Researcher: The target is a toxin from Rhizobium, possibly a single domain of it: MKRLIFSPKATLDIDQIYDYTEEMWSSEQAESYIFAIRDHCDALIAGTARGRTINGIKPGYLALVSGSHFIVYKDDARTVTIILILHRRMNIGSHL

The starting binder is an antibody Fv: VH: QVQLVQSGAEVKKPGESVKVSCKASGYNFAFREMHWVRQAPGQGLEWMGWILARIGSTQYNEKFKGRVTITADKSTSTAYMELSSLRSEDTAVYYCARRKIPSLYWGQGTTVTVSS VL: DIQMTQSPSSLSASVGDRVTITCKASQNIRYSFAWYQQKPGKAPKLLISSLGFSKSGVPSRFSGSGSGTDFTLTISSLQPEDFATYFCQQSKSYPWTFGQGTKVEIK

What does the site look like?

Modeller: It is mostly helical and rich in acidic residues. Numbering runs sequentially along each chain; binder residues carry VH or VL, and unlabelled residues belong to the target. VH Arg32, VH Arg99 and VH Lys100 form salt bridges among Asp15, Asp19, Glu22 and Glu31, while VH Ile101 rests against Tyr18. The VL loops cover Thr11, Ile14, Ile34, Phe35 and Arg38 and make polar contacts with Asp39 and Asp42. All structures and binding outcomes here are computed predictions, untested by experiment.

Researcher: Taking the best design so far as the parent each time, what does VH R32H do?

Modeller: This variant is expected to be a stronger binder and becomes the parent. Arginine forms salt bridges with Asp19 and Glu22. Histidine instead lies against both, adds Glu23, and hydrogen-bonds to the two glutamates, while VH Glu33 gains a hydrogen bond to Ser27. A compact polar ring seems to fit this patch better than a long charged chain.

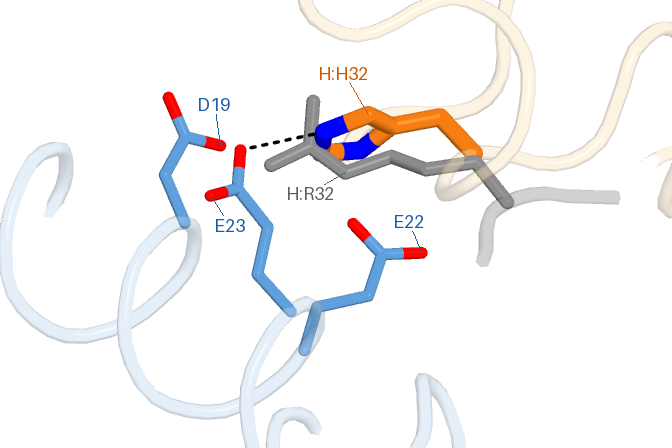
VH R32H beside Asp19, Glu22 and Glu23, with the old side chain gray, the new one orange and target residues blue. Here and below, any dashes link polar atoms that lie close in one sampled model; a bond that most other predictions lack is treated as absent in the text.

Researcher: What about VH I101Y with VL Y31N, S32Y and F53L?

Modeller: A weaker binder is expected, so the parent stays. VH Tyr101 adds hydrogen bonds to Asp15, and VL Tyr32 meets Phe35. However, VL Asn31 lacks the old tyrosine's hydrogen bonds to Asp39 and Asp42, and VL Arg30 loses its salt bridge to Asp39. Those losses may outweigh the gains, though no mutation is isolated.

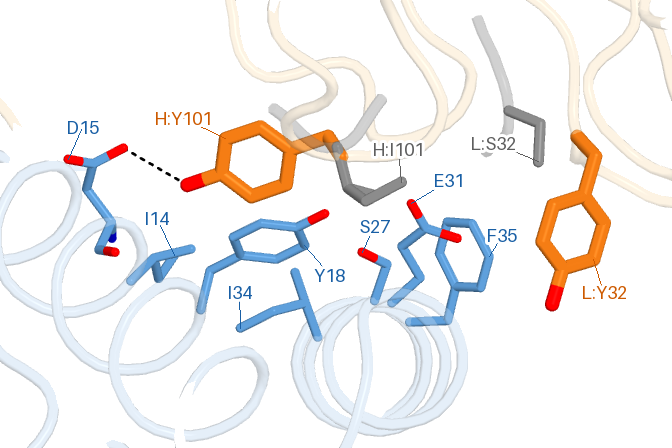
VH I101Y and VL S32Y with target Ile14, Asp15, Tyr18, Ile34 and Phe35.

Researcher: And VH I101L with VL Y31E?

Modeller: The pair is expected to give a far weaker binder. No reliable pose emerges, so the new contacts are unknown. Glutamate would put a negative charge near Asp39 and Asp42, making repulsion plausible, but the leucine may contribute too.

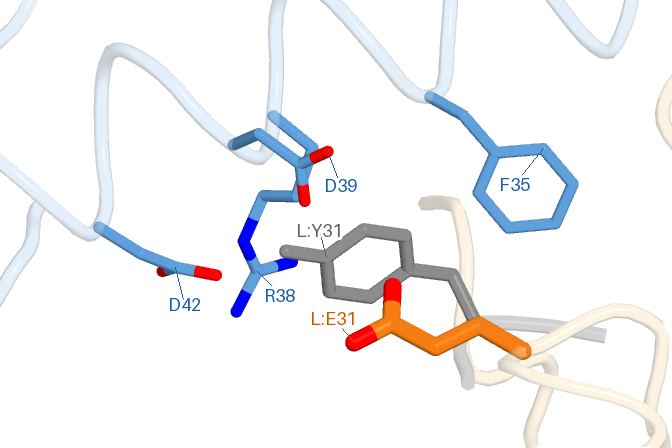
VL Y31E with target Phe35, Arg38, Asp39 and Asp42.

Researcher: How does VL Y31I fare alone?

Modeller: It is expected to be a much weaker binder. Isoleucine still touches Phe35 and Arg38 but cannot hydrogen-bond to Asp39 or Asp42, and a backbone hydrogen bond between VL Ser50 and Arg38 disappears. Hydrophobic bulk apparently cannot replace a ring tipped with a hydroxyl.

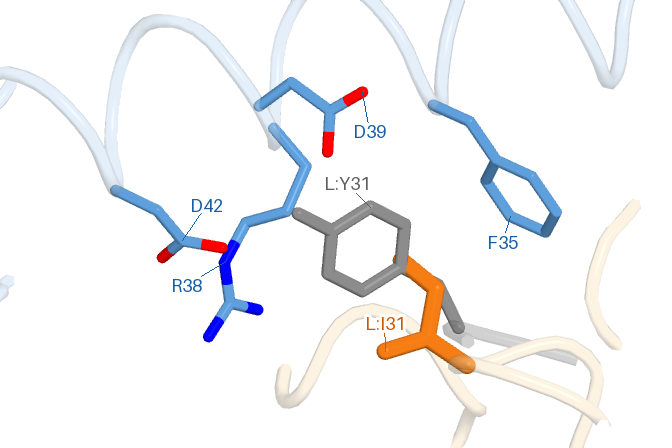
VL Y31I beside target Phe35, Arg38, Asp39 and Asp42.

Researcher: What happens with VL S32M?

Modeller: The expectation is a far weaker binder. Serine only grazes Glu31 and Phe35, whereas methionine settles against Phe35. Across the interface, VH Asn28 and VH Phe31 lose their packing with Glu23, and VH His32 loses its hydrogen bond to it. The added bulk may shift the whole Fv, trading distant contacts for a local one.

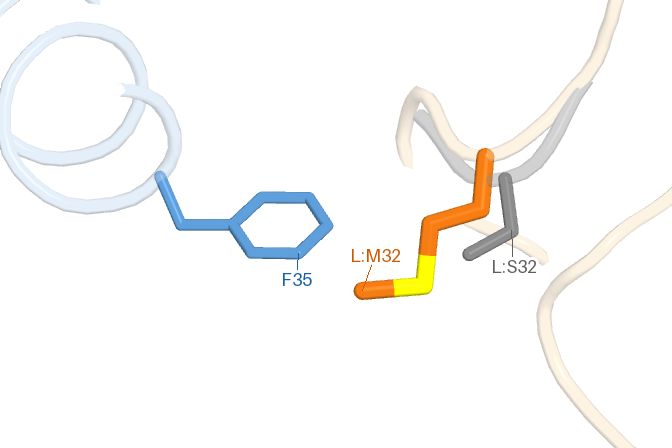
VL S32M near target Phe35, with the old binder laid onto the new pose.

Researcher: What about VL I29L and F53L together?

Modeller: That variant is expected to be a stronger binder, and both mutations carry forward. VL position 29 has no lasting target contact either way. VL Leu53 keeps phenylalanine's contacts with Phe6 and Ile14 and adds Thr11. VH Ile101 now reaches Ile14 and Asp15, and VH Pro102 meets Tyr18, although the VL Ser50 bond to Arg38 goes. The loops may seat more snugly, but neither mutation can take sole credit.

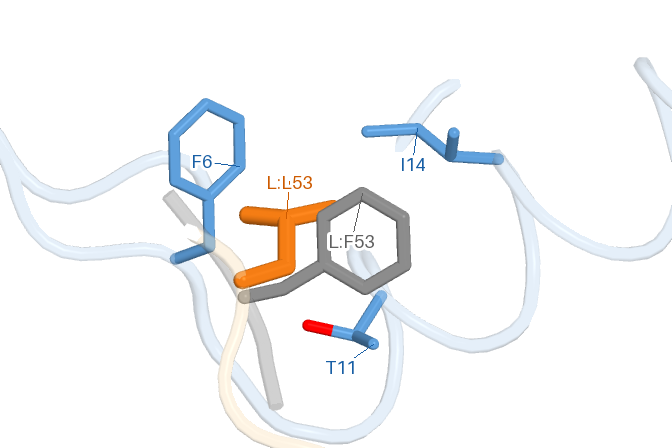
VL F53L among target Phe6, Thr11 and Ile14.

Researcher: What does VH I55K do?

Modeller: Predicted binding is about the same, so the parent stays. Isoleucine has no persistent target contact and lysine merely brushes Trp25, which suggests a peripheral position.

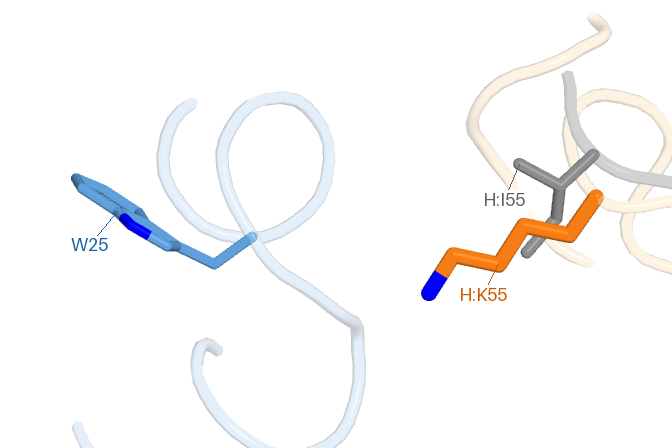
VH I55K near target Trp25.

Researcher: And VH H32N and R99Q with VL R30N and S32D?

Modeller: This combination is expected to be a much weaker binder, and it has no dependable pose. It removes the arginines that pair with Glu31 and Asp39, replaces the histidine bonded to Glu22 and Glu23, and adds an acid near Glu31. A poorer charge match is a likely cause, though the individual effects cannot be separated.

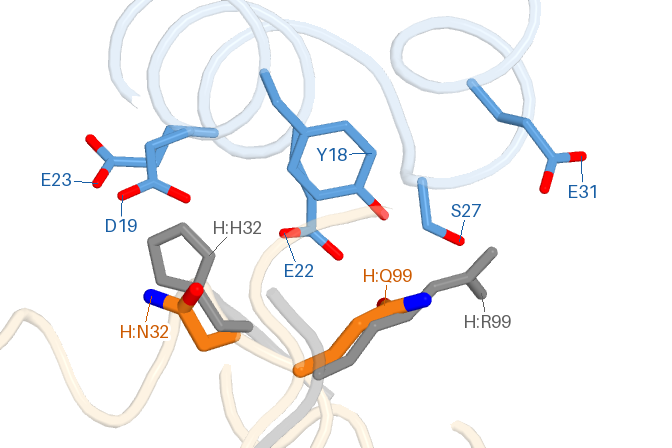
VH H32N and R99Q, laid onto the parent's pose, with target Tyr18, Asp19, Glu22, Glu23, Ser27 and Glu31.

Researcher: How about VL K55Q?

Modeller: Expected binding is essentially unchanged, and the parent is kept. Neither side chain engages the target steadily. VH Pro102 loses contact with Tyr18 and Glu31, at no evident cost.

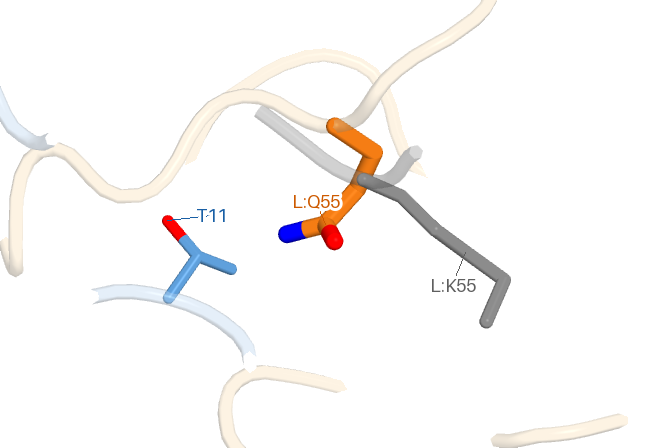
VL K55Q with target Thr11.

Researcher: What comes of VH F31I and H32F?

Modeller: Together they are expected to make a weaker binder. VH Phe31 rests on Glu23, which isoleucine hardly reaches. VH Phe32 retains contact with Asp19 but loses histidine's hydrogen bonds to Glu22 and Glu23, and the salt bridge from VH Arg98 to Asp19 also goes. A ring without polar atoms probably suits these acids poorly, although both mutations may matter.

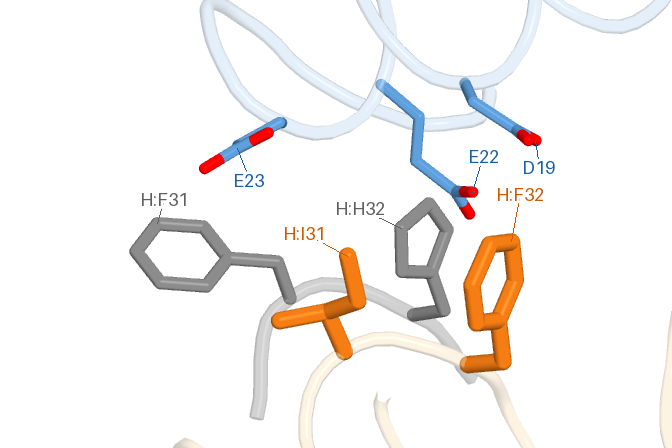
VH F31I and H32F beside target Asp19, Glu22 and Glu23.

Researcher: And VH F31Y with VL G52R?

Modeller: This is also expected to be a weaker binder. Tyrosine meets Glu23 as phenylalanine does, and VL position 52 swaps a faint touch on Arg38 for one on Thr11. Elsewhere, VH Ile101 moves from Ile14 and Asp15 toward Glu31 and Phe35, VH Arg99 loses its hydrogen bond to Tyr18, and VL Ser50 regains its bond to Arg38. These mixed changes offer no clear explanation.

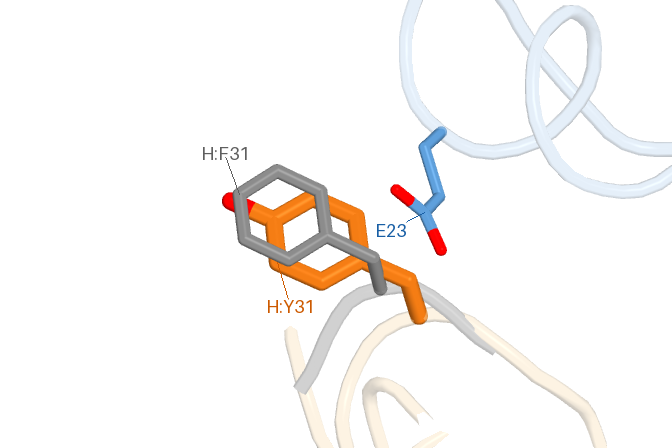
VH F31Y beside target Glu23.

Researcher: What about VH R98N and R99T with VL L51V and L53I?

Modeller: A far weaker binder is expected. The arginines form salt bridges with Asp19 and Glu31, and neither replacement holds any steady contact. The VL changes look milder: valine preserves the contacts with Ile34, Phe35 and Arg38, while isoleucine keeps Phe6 and Thr11 but loses Ile14. The missing charge pairs are the likelier cause, though they are not isolated.

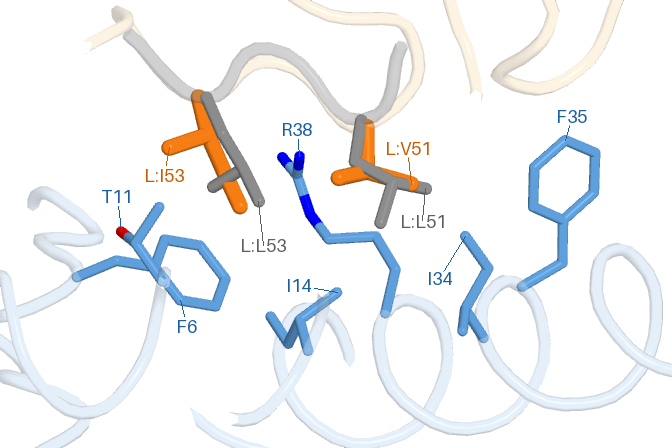
VL L51V and L53I with target Phe6, Thr11, Ile14, Ile34, Phe35 and Arg38.

Researcher: How does VH R99L fare with VL R30Y?

Modeller: The variant is expected to be a much weaker binder. Leucine only skims Tyr18, giving up the salt bridge to Glu31 and hydrogen bonds to Tyr18 and Ser27. Tyrosine stays against Phe35 but offers Asp39 a hydrogen bond in place of a salt bridge. Again, removing positive charges from this acidic interface appears costly.

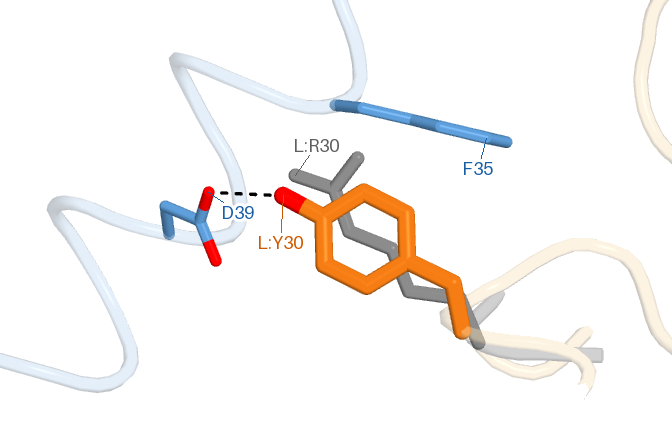
VL R30Y beside target Phe35 and Asp39.

Researcher: What does VL S54N do?

Modeller: It is predicted to bind about as well as the parent, which stays. Serine's glancing contact with Thr11 disappears and seems to contribute little.

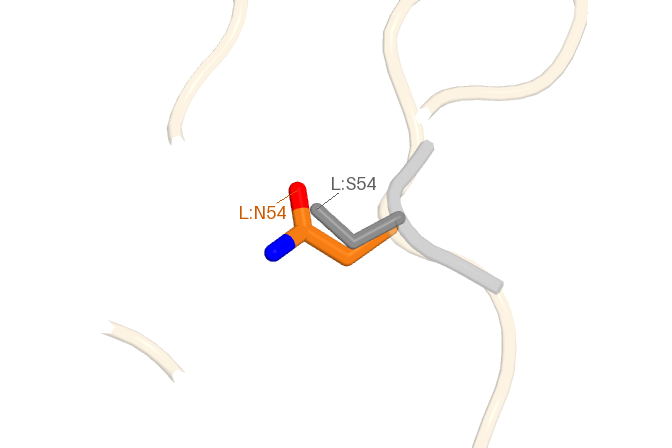
VL S54N, with no target residue close enough to be drawn.

Researcher: And VL Y31G?

Modeller: That mutation alone is expected to give a far weaker binder, with no trustworthy pose. Glycine has no side chain to cover Phe35 and Arg38 or reach Asp39 and Asp42, and it may loosen the loop. Together with VL Y31I, this points to the tyrosine as an anchor.

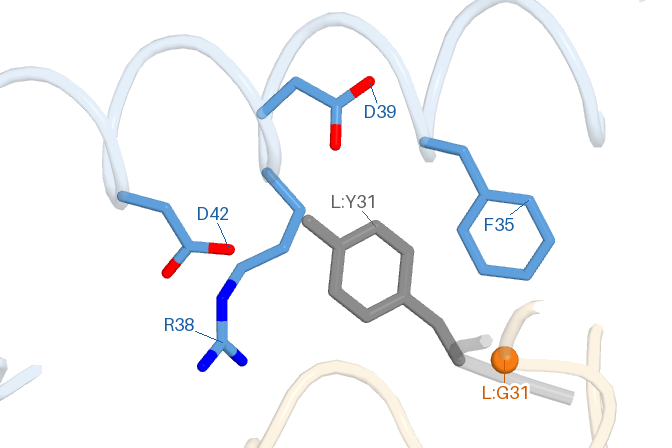
VL Y31G with target Phe35, Arg38, Asp39 and Asp42.

Researcher: What happens with VL L51N?

Modeller: It is expected to be a weaker binder. The backbone hydrogen bond to Arg38 survives, but leucine's packing against Ile34, Phe35 and Arg38 is lost. A polar amide seems a poor match for this greasy patch, where valine does maintain those contacts.

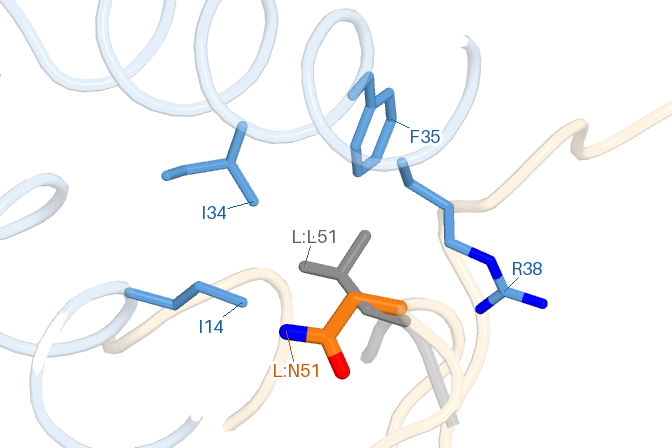
VL L51N among target Ile14, Ile34, Phe35 and Arg38.

Researcher: What about VH I55K and P102S with VL S54L and K55Q?

Modeller: A stronger binder is expected, and all four mutations are kept. Where proline leans on Tyr18 and Glu31, VH Ser102 hydrogen-bonds to Glu31. Neighbouring VH Ile101 gains a backbone hydrogen bond to Tyr18 while losing Ile14. VL Leu54, like serine, scarcely touches Thr11. The other two mutations make no stable contact and are about neutral alone. VH P102S is therefore a plausible contributor, but no variant tests it separately.

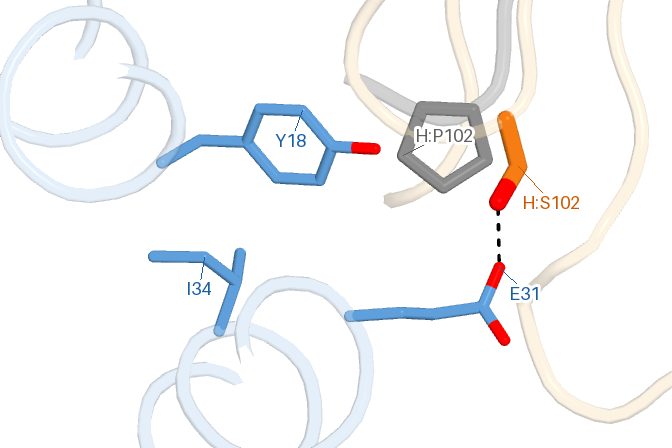
VH P102S beside target Tyr18, Glu31 and Ile34.

Researcher: Which design is best overall?

Modeller: The variant just described: VH: QVQLVQSGAEVKKPGESVKVSCKASGYNFAFHEMHWVRQAPGQGLEWMGWILARKGSTQYNEKFKGRVTITADKSTSTAYMELSSLRSEDTAVYYCARRKISSLYWGQGTTVTVSS VL: DIQMTQSPSSLSASVGDRVTITCKASQNLRYSFAWYQQKPGKAPKLLISSLGLLQSGVPSRFSGSGSGTDFTLTISSLQPEDFATYFCQQSKSYPWTFGQGTKVEIK

It carries VH R32H, I55K and P102S with VL I29L, F53L, S54L and K55Q. It is expected to be a far stronger binder than the starting design, and its modelled interface is moderately confident.

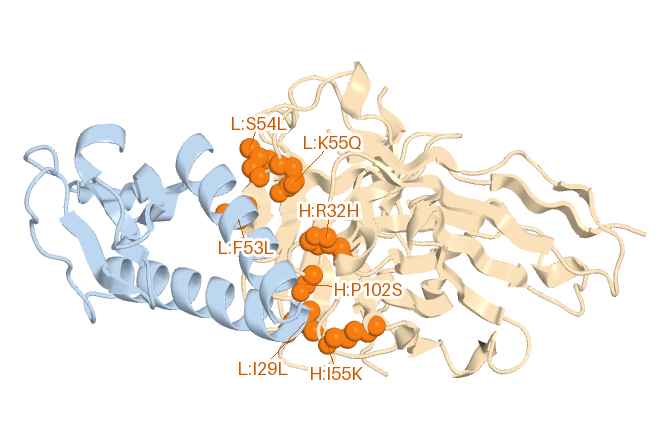
The whole final complex, with the target pale blue, the binder pale orange and side chains that differ from the start as orange spheres.

Researcher: So what does this target want from a binder?

Modeller: The predictions favor positive charges and hydrogen-bond donors facing its acids. VH Arg98 and VH Lys100 pair with Asp19, VH Arg99 with Glu31, and VL Arg30 with Asp39, although the arginines are only tested in combinations and the lysine is never changed. Shape counts too: histidine is preferred to arginine at VH 32, beside Glu22 and Glu23, and a small hydroxyl at VH 102 may suit Glu31.

They also favor tyrosine at VL 31, covering Phe35 and Arg38 while bonding to Asp39 and Asp42. Aliphatic side chains serve the nonpolar patches, with VL Leu51 on Ile34 and Phe35, VL Leu53 on Phe6 and Ile14, and VH Ile101 on Tyr18. They argue against stripping the salt bridges from VH 98, VH 99 and VL 30, adding acids near the target's own, replacing VL Tyr31, making VL 51 polar, or putting bulk at VL 32.